# Shaping a nanobody against ribosomal protein uL22

The target is uL22, a protein of the large ribosomal subunit, from Actinomycetota. The site is a largely helical patch with adjoining loops.

Target sequence: MRSRKPARPQATAKFVRVSARKARLVADLIRGKSVPEAQAILAFSTRAAAEPVRKVLESAMANADHNAGLDVRELYLTRVTIDEGPTMRRFRPRAQGRASRINKRTCHITIGLGPYGSEAGGRA

Starting nanobody: QVQLQESGGGLVQAGGSLRLSCAASGRFEDMKMVGWFRKAPGKEREFVAAIDLTWDEIYYADSVKGRFAFSRDNAKNTVYLQMNSLKPEDTAVYYCVAKPKVTDGFNYRGDDLYWGQGTQVTVSS

The predicted pose of the binder on its target:
Amino acid sequence: MRSRKPARPQATAKFVRVSARKARLVADLIRGKSVPEAQAILAFSTRAAAEPVRKVLESAMANADHNAGLDVRELYLTRVTIDEGPTMRRFRPRAQGRASRINKRTCHITIGLGPYGSEAGGRA
Amino acid sequence: QVQLQESGGGLVQAGGSLRLSCAASGRFEDMKMVGWFRKAPGKEREFVAAIDLTWDEIYYADSVKGRFAFSRDNAKNTVYLQMNSLKPEDTAVYYCVAKPKVTDGFNYRGDDLYWGQGTQVTVSS
């Protein structure tokens, strides 16, 4: 059995207050991109999910820099996964005497970095 | 509100060069990012190049790295895209885009980008 060495840096944000569906739209734009290209895509995105995704990317970059002295500008987003989190219940005031309940979905965002072709099926 | 005006597009043979300009009516130092996107028929709009004005760092899409060069002239409130070794797949409408600075913690509150009108670049084979 060929062992996959998982020493590549990653970061996860749990319980992010964005639905998994919305976060996946952003994730799909950046999966497999170089770190510099992904940063630019996120910076110009108008979707609310871009901010938490950018923060996870920055955390993964910091981990890569700290752990191995890697030049993060040469790394690629080899793993971008969005897992569905719990639905949080919230109340909104209404004009009538009873508040309505609103369900707020959450997700977990994971970004892993590595050299080109190290996890995502390579250059194809 | 900032207005962006692109110029420098046109028709060029493969292997040729063009220089795009984007002049802004406002100051670029009030912007977080300024850059270029392009849209070809039948394709999604894609990132080309930009500068992050907070860190003074220039970013390129992998497909143009080494062929295109981004620069700016702060005195003229203008950014440039020098496009060399042009290929037919570079044919697109090129848009200048600017993202303003946000001073609170919620900088993604909807559409906050300024877009130019676009300039056509056509690269013939």

Numbering is sequential along each chain, with no antibody scheme. All structures and binding outcomes here are computer predictions, not measurements.

The target's helix contributes P36, E37, Q39, A40, I41, A43 and F44, flanked by loop residues S34 and T46. Initially, binder residues M33, F37, A50, V97, K99 and L113 surround the target's F44. Binder Y108 lies against target A50 and E51 and hydrogen-bonds to R54. Every swap is in the binder, and each variant is built on and compared with the running best.

## 1. What does D111N do?

D111N brings a predicted gain and becomes the running best. It removes a negative charge from CDR3, but neither side chain touches the target steadily, so the contacts do not explain the result.

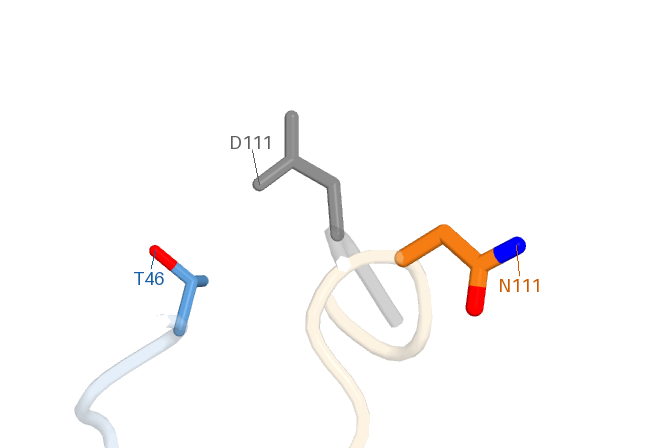
D111N near target T46, with the old side chain gray, the new one orange and target residues blue. Dashes in these pictures mark polar contacts in a single prediction; the text counts only contacts that most of the models share.

## 2. How does G35P/Y59L/Y108G fare?

Predicted binding is far weaker, with no reliable pose. In the running best, G35 in CDR1 grazes target F44, Y59 in CDR2 covers target P36 and A40, and Y108 in CDR3 meets target E51. Removing the rings or constraining the backbone with proline could be responsible.

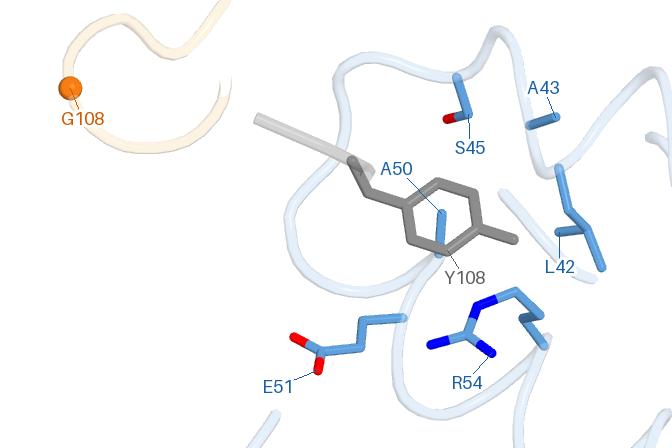
Y108G laid onto the earlier pose, near target A50, E51 and R54.

## 3. What follows from G35T/N107Y/Y108W?

G35T/N107Y/Y108W causes a large predicted loss and cannot be placed confidently. Threonine adds a branch beside target F44, and tryptophan enlarges the ring against target E51. Crowding is plausible, though the CDR3 swap at N107, which has no steady contact, may also matter.

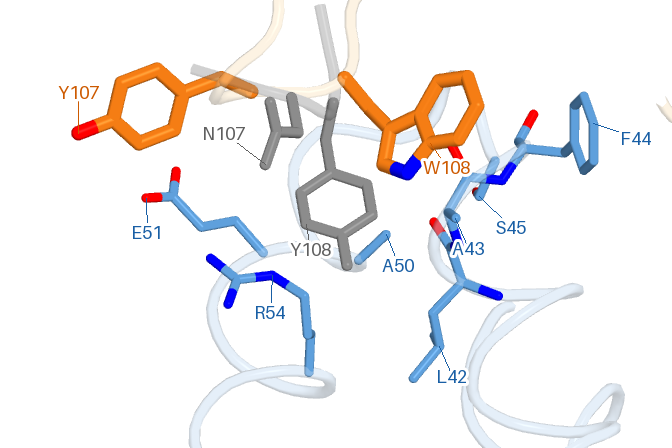
Y108W and N107Y overlaid on the earlier pose, near target F44, E51 and R54.

## 4. What about F106H/G110T/L113F?

This variant is expected to be a weaker binder, and its pose is uncertain. In CDR3, F106 rests on target E51, G110 brushes target T46, and L113 lies against target F44 and T46. The first becomes more polar and the others grow, perhaps spoiling the loop's fit.

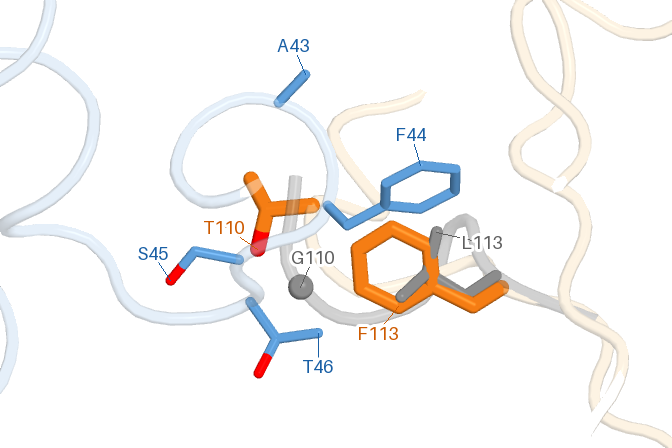
L113F and G110T on the earlier pose, beside target F44 and T46.

## 5. Where does M33G/Y108G lead?

It leads to a large predicted loss, with no dependable pose. Glycine strips away both CDR1's nonpolar cover of target A43 and F44 and CDR3's contact with target E51. Lost packing and looser loops are likely causes.

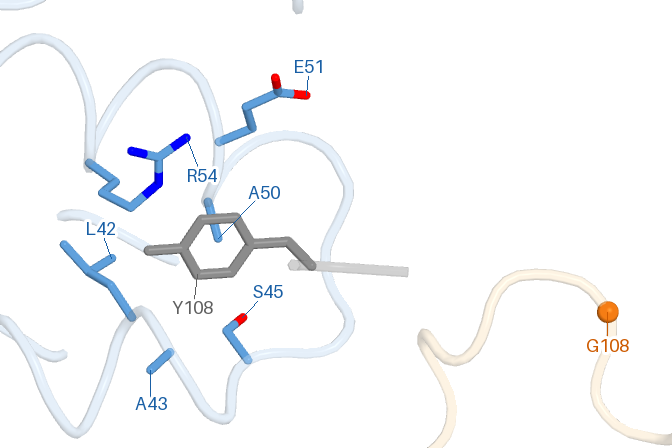
Y108G superimposed on the earlier pose, near target A50, E51 and R54.

## 6. How does V34T/G110W/L113T compare?

Predicted binding is much weaker, and the pose is unresolved. V34 in CDR1 skims target F44, while L113 packs against it, so both threonines bring polarity near a hydrophobic ring. Tryptophan may also be too bulky where G110 skirts target T46.

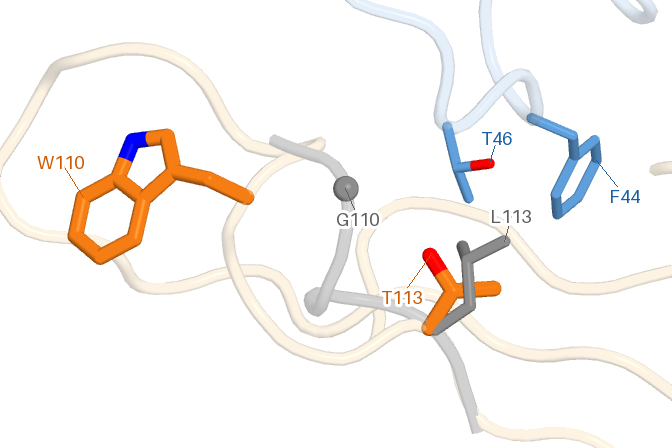
G110W and L113T placed on the earlier pose, by target F44 and T46.

## 7. What happens with G35L/Y59M/Y108R?

A large predicted loss follows, without a trustworthy pose. Arginine could in principle pair with target E51, but leucine adds bulk near target F44 and methionine removes the ring over target P36 and A40. No swap can be singled out.

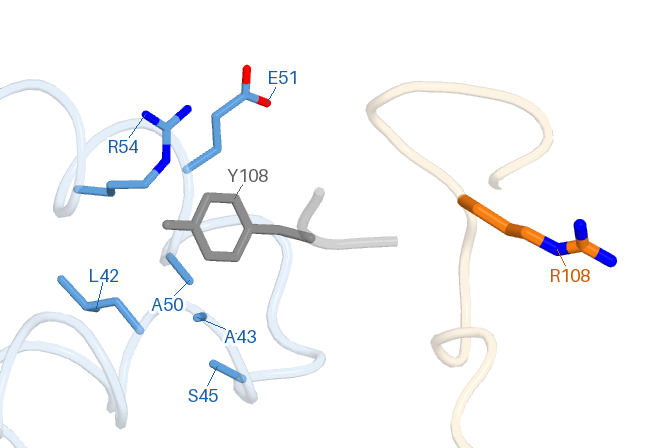
Y108R overlaid on the earlier pose, near target E51 and R54.

## 8. What is the effect of M33I/G35I/E57Y?

This variant is expected to be a far weaker binder, with no convincing pose. Branched isoleucines may fit poorly around target F44, and CDR2 loses an acid that lightly touches target R73. Every replacement of G35 so far accompanies a large predicted loss, though always alongside other swaps.

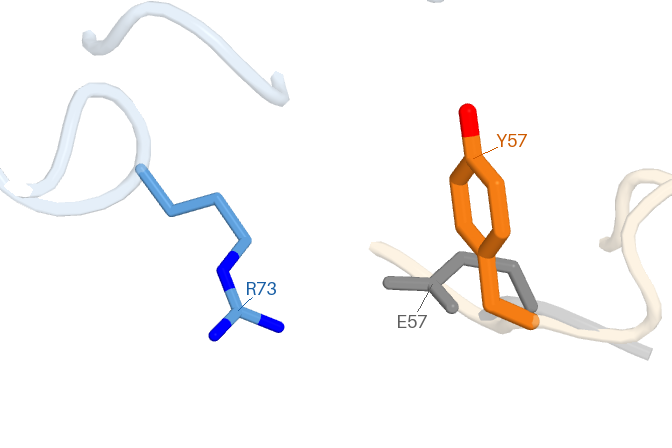
E57Y laid onto the earlier pose, beside target R73.

## 9. What comes of L53I/Y59F?

Predicted binding is stronger, and this CDR2 pair joins D111N in the running best. F59 keeps tyrosine's packing against target P36 and A40, nonpolar partners that plausibly have no use for a hydroxyl. Position 53 has no steady contact before or after, and the credit cannot be divided.

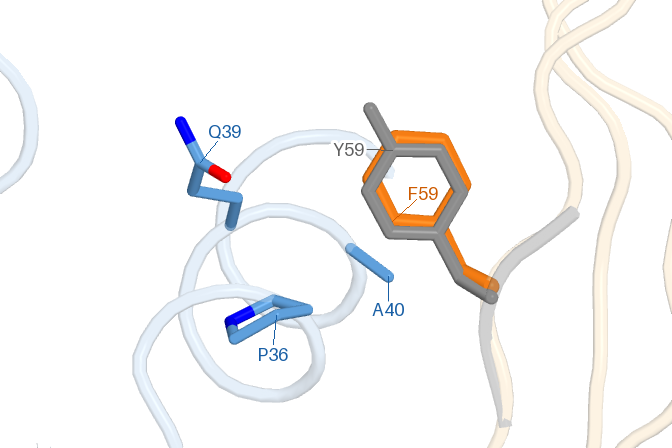
Y59F with target P36, Q39 and A40.

## 10. How does M33W/L113V perform?

Predicted binding is essentially unchanged, so the running best stays. W33 extends methionine's coverage of target A43 and F44 to A40, while binder K99 stops packing on F44. V113 keeps leucine's partners, target F44 and T46. The swaps may be neutral or may offset each other.

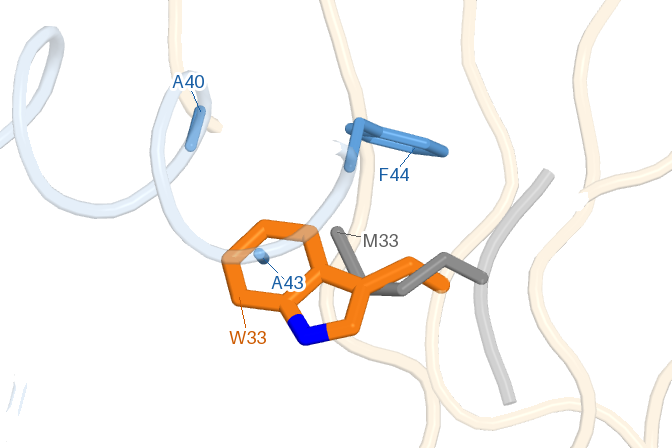
M33W with target A40, A43 and F44.

## 11. What does V34Y/A50V change?

V34Y/A50V gives a large predicted loss, and no pose is credible. Binder A50 in CDR2 sits directly against target F44, which V34 only grazes. Enlarging both may leave too little room for that ring or disturb the nanobody's own packing.

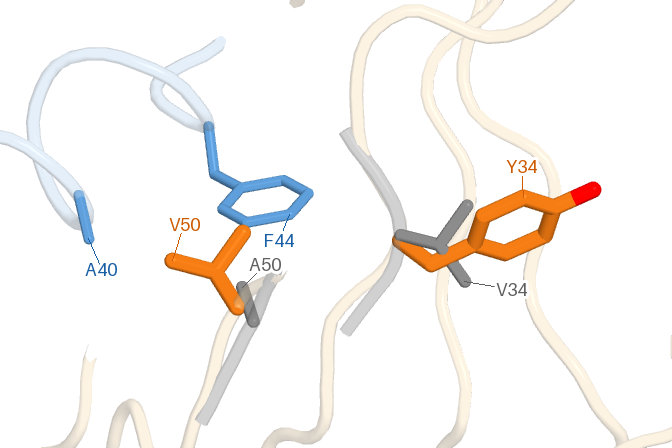
A50V and V34Y on the earlier pose, near target A40 and F44.

## 12. How does M33W/F106N/Y108E turn out?

The result is a predicted gain, and all these swaps enter the running best. W33 again spans target A40, A43 and F44. Binder F59 shifts from target A40 to Q39, and binder K99 comes off target F44.

By now, F106 and Y108 have no steady target contact, and neither do their polar replacements. Tryptophan's broad face plausibly suits the nonpolar helix surface, but the CDR3 swaps could contribute indirectly.

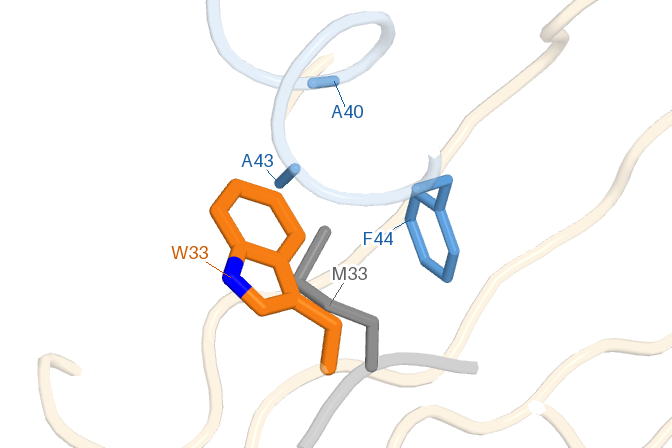
M33W against target A40, A43 and F44.

## 13. What does W33A do on its own?

Predicted binding is far weaker, with no secure pose. Alanine is presumably too short to cover target A40, A43 and F44. This isolated swap argues for a large side chain here, without establishing that tryptophan beats methionine.

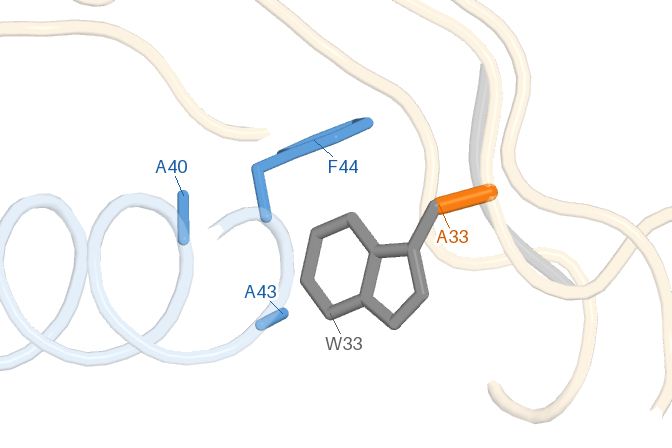
W33A overlaid on the earlier pose, with target A40, A43 and F44.

## 14. And L113V by itself?

L113V is a predicted loss. Leucine now packs only on target T46, whereas valine meets both T46 and F44, so the contacts do not explain the decline. A similar penalty may have masked a benefit from M33W in variant 10, though the background differs.

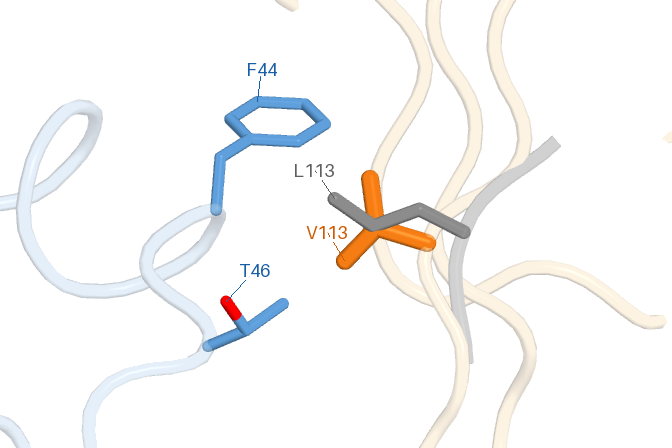
L113V beside target F44 and T46.

## 15. What results from F59W?

F59W is expected to be a much weaker binder, and its placement is uncertain. Phenylalanine lies against target P36 and Q39. Since tyrosine also fits at this position, tryptophan's wider double ring is probably the wrong size or shape.

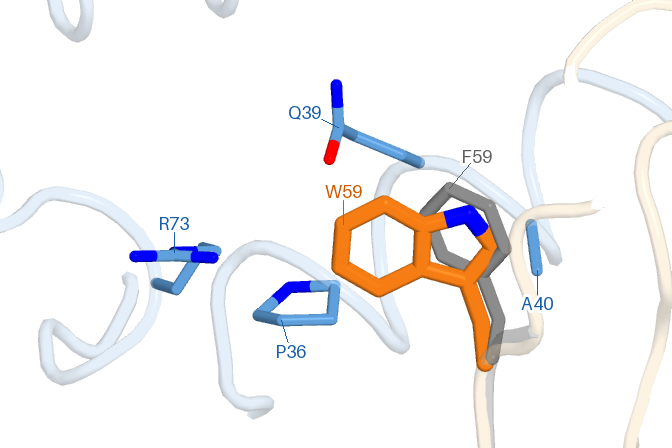
F59W laid onto the earlier pose, near target P36, Q39, A40 and R73.

## Which design comes out best?

Variant 12 does, carrying M33W/L53I/Y59F/F106N/Y108E/D111N. Its predicted binding is far stronger than the starting nanobody's, and its interface is modelled with confidence.

Final sequence: QVQLQESGGGLVQAGGSLRLSCAASGRFEDMKWVGWFRKAPGKEREFVAAIDITWDEIFYADSVKGRFAFSRDNAKNTVYLQMNSLKPEDTAVYYCVAKPKVTDGNNERGNDLYWGQGTQVTVSS

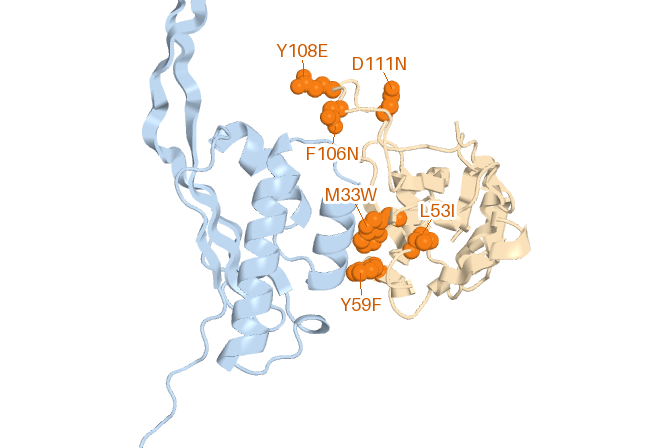
The final complex, with the target pale blue, the binder pale orange and side chains that differ from the start as orange spheres.

## What does this target want from a binder?

The predictions favor a close, nonpolar fit around target F44, supplied by binder W33, F37, A50 and V97. They favor a large side chain at binder position 33, a single aromatic ring at 59 against target P36 and Q39, and leucine over valine at 113 beside target T46.

Other contacts persist but are never varied. Binder F47 covers target E37, A40 and I41, binder D62 hydrogen-bonds to target S34, and binder K99 hydrogen-bonds to the backbone of target A43. Binder positions 106, 108 and 111 end without steady contacts and accept polar residues.

The predictions most clearly disfavor alanine at binder position 33 and tryptophan at 59. They also suggest keeping binder G35, A50 and G110 small, although that evidence comes only from combined swaps.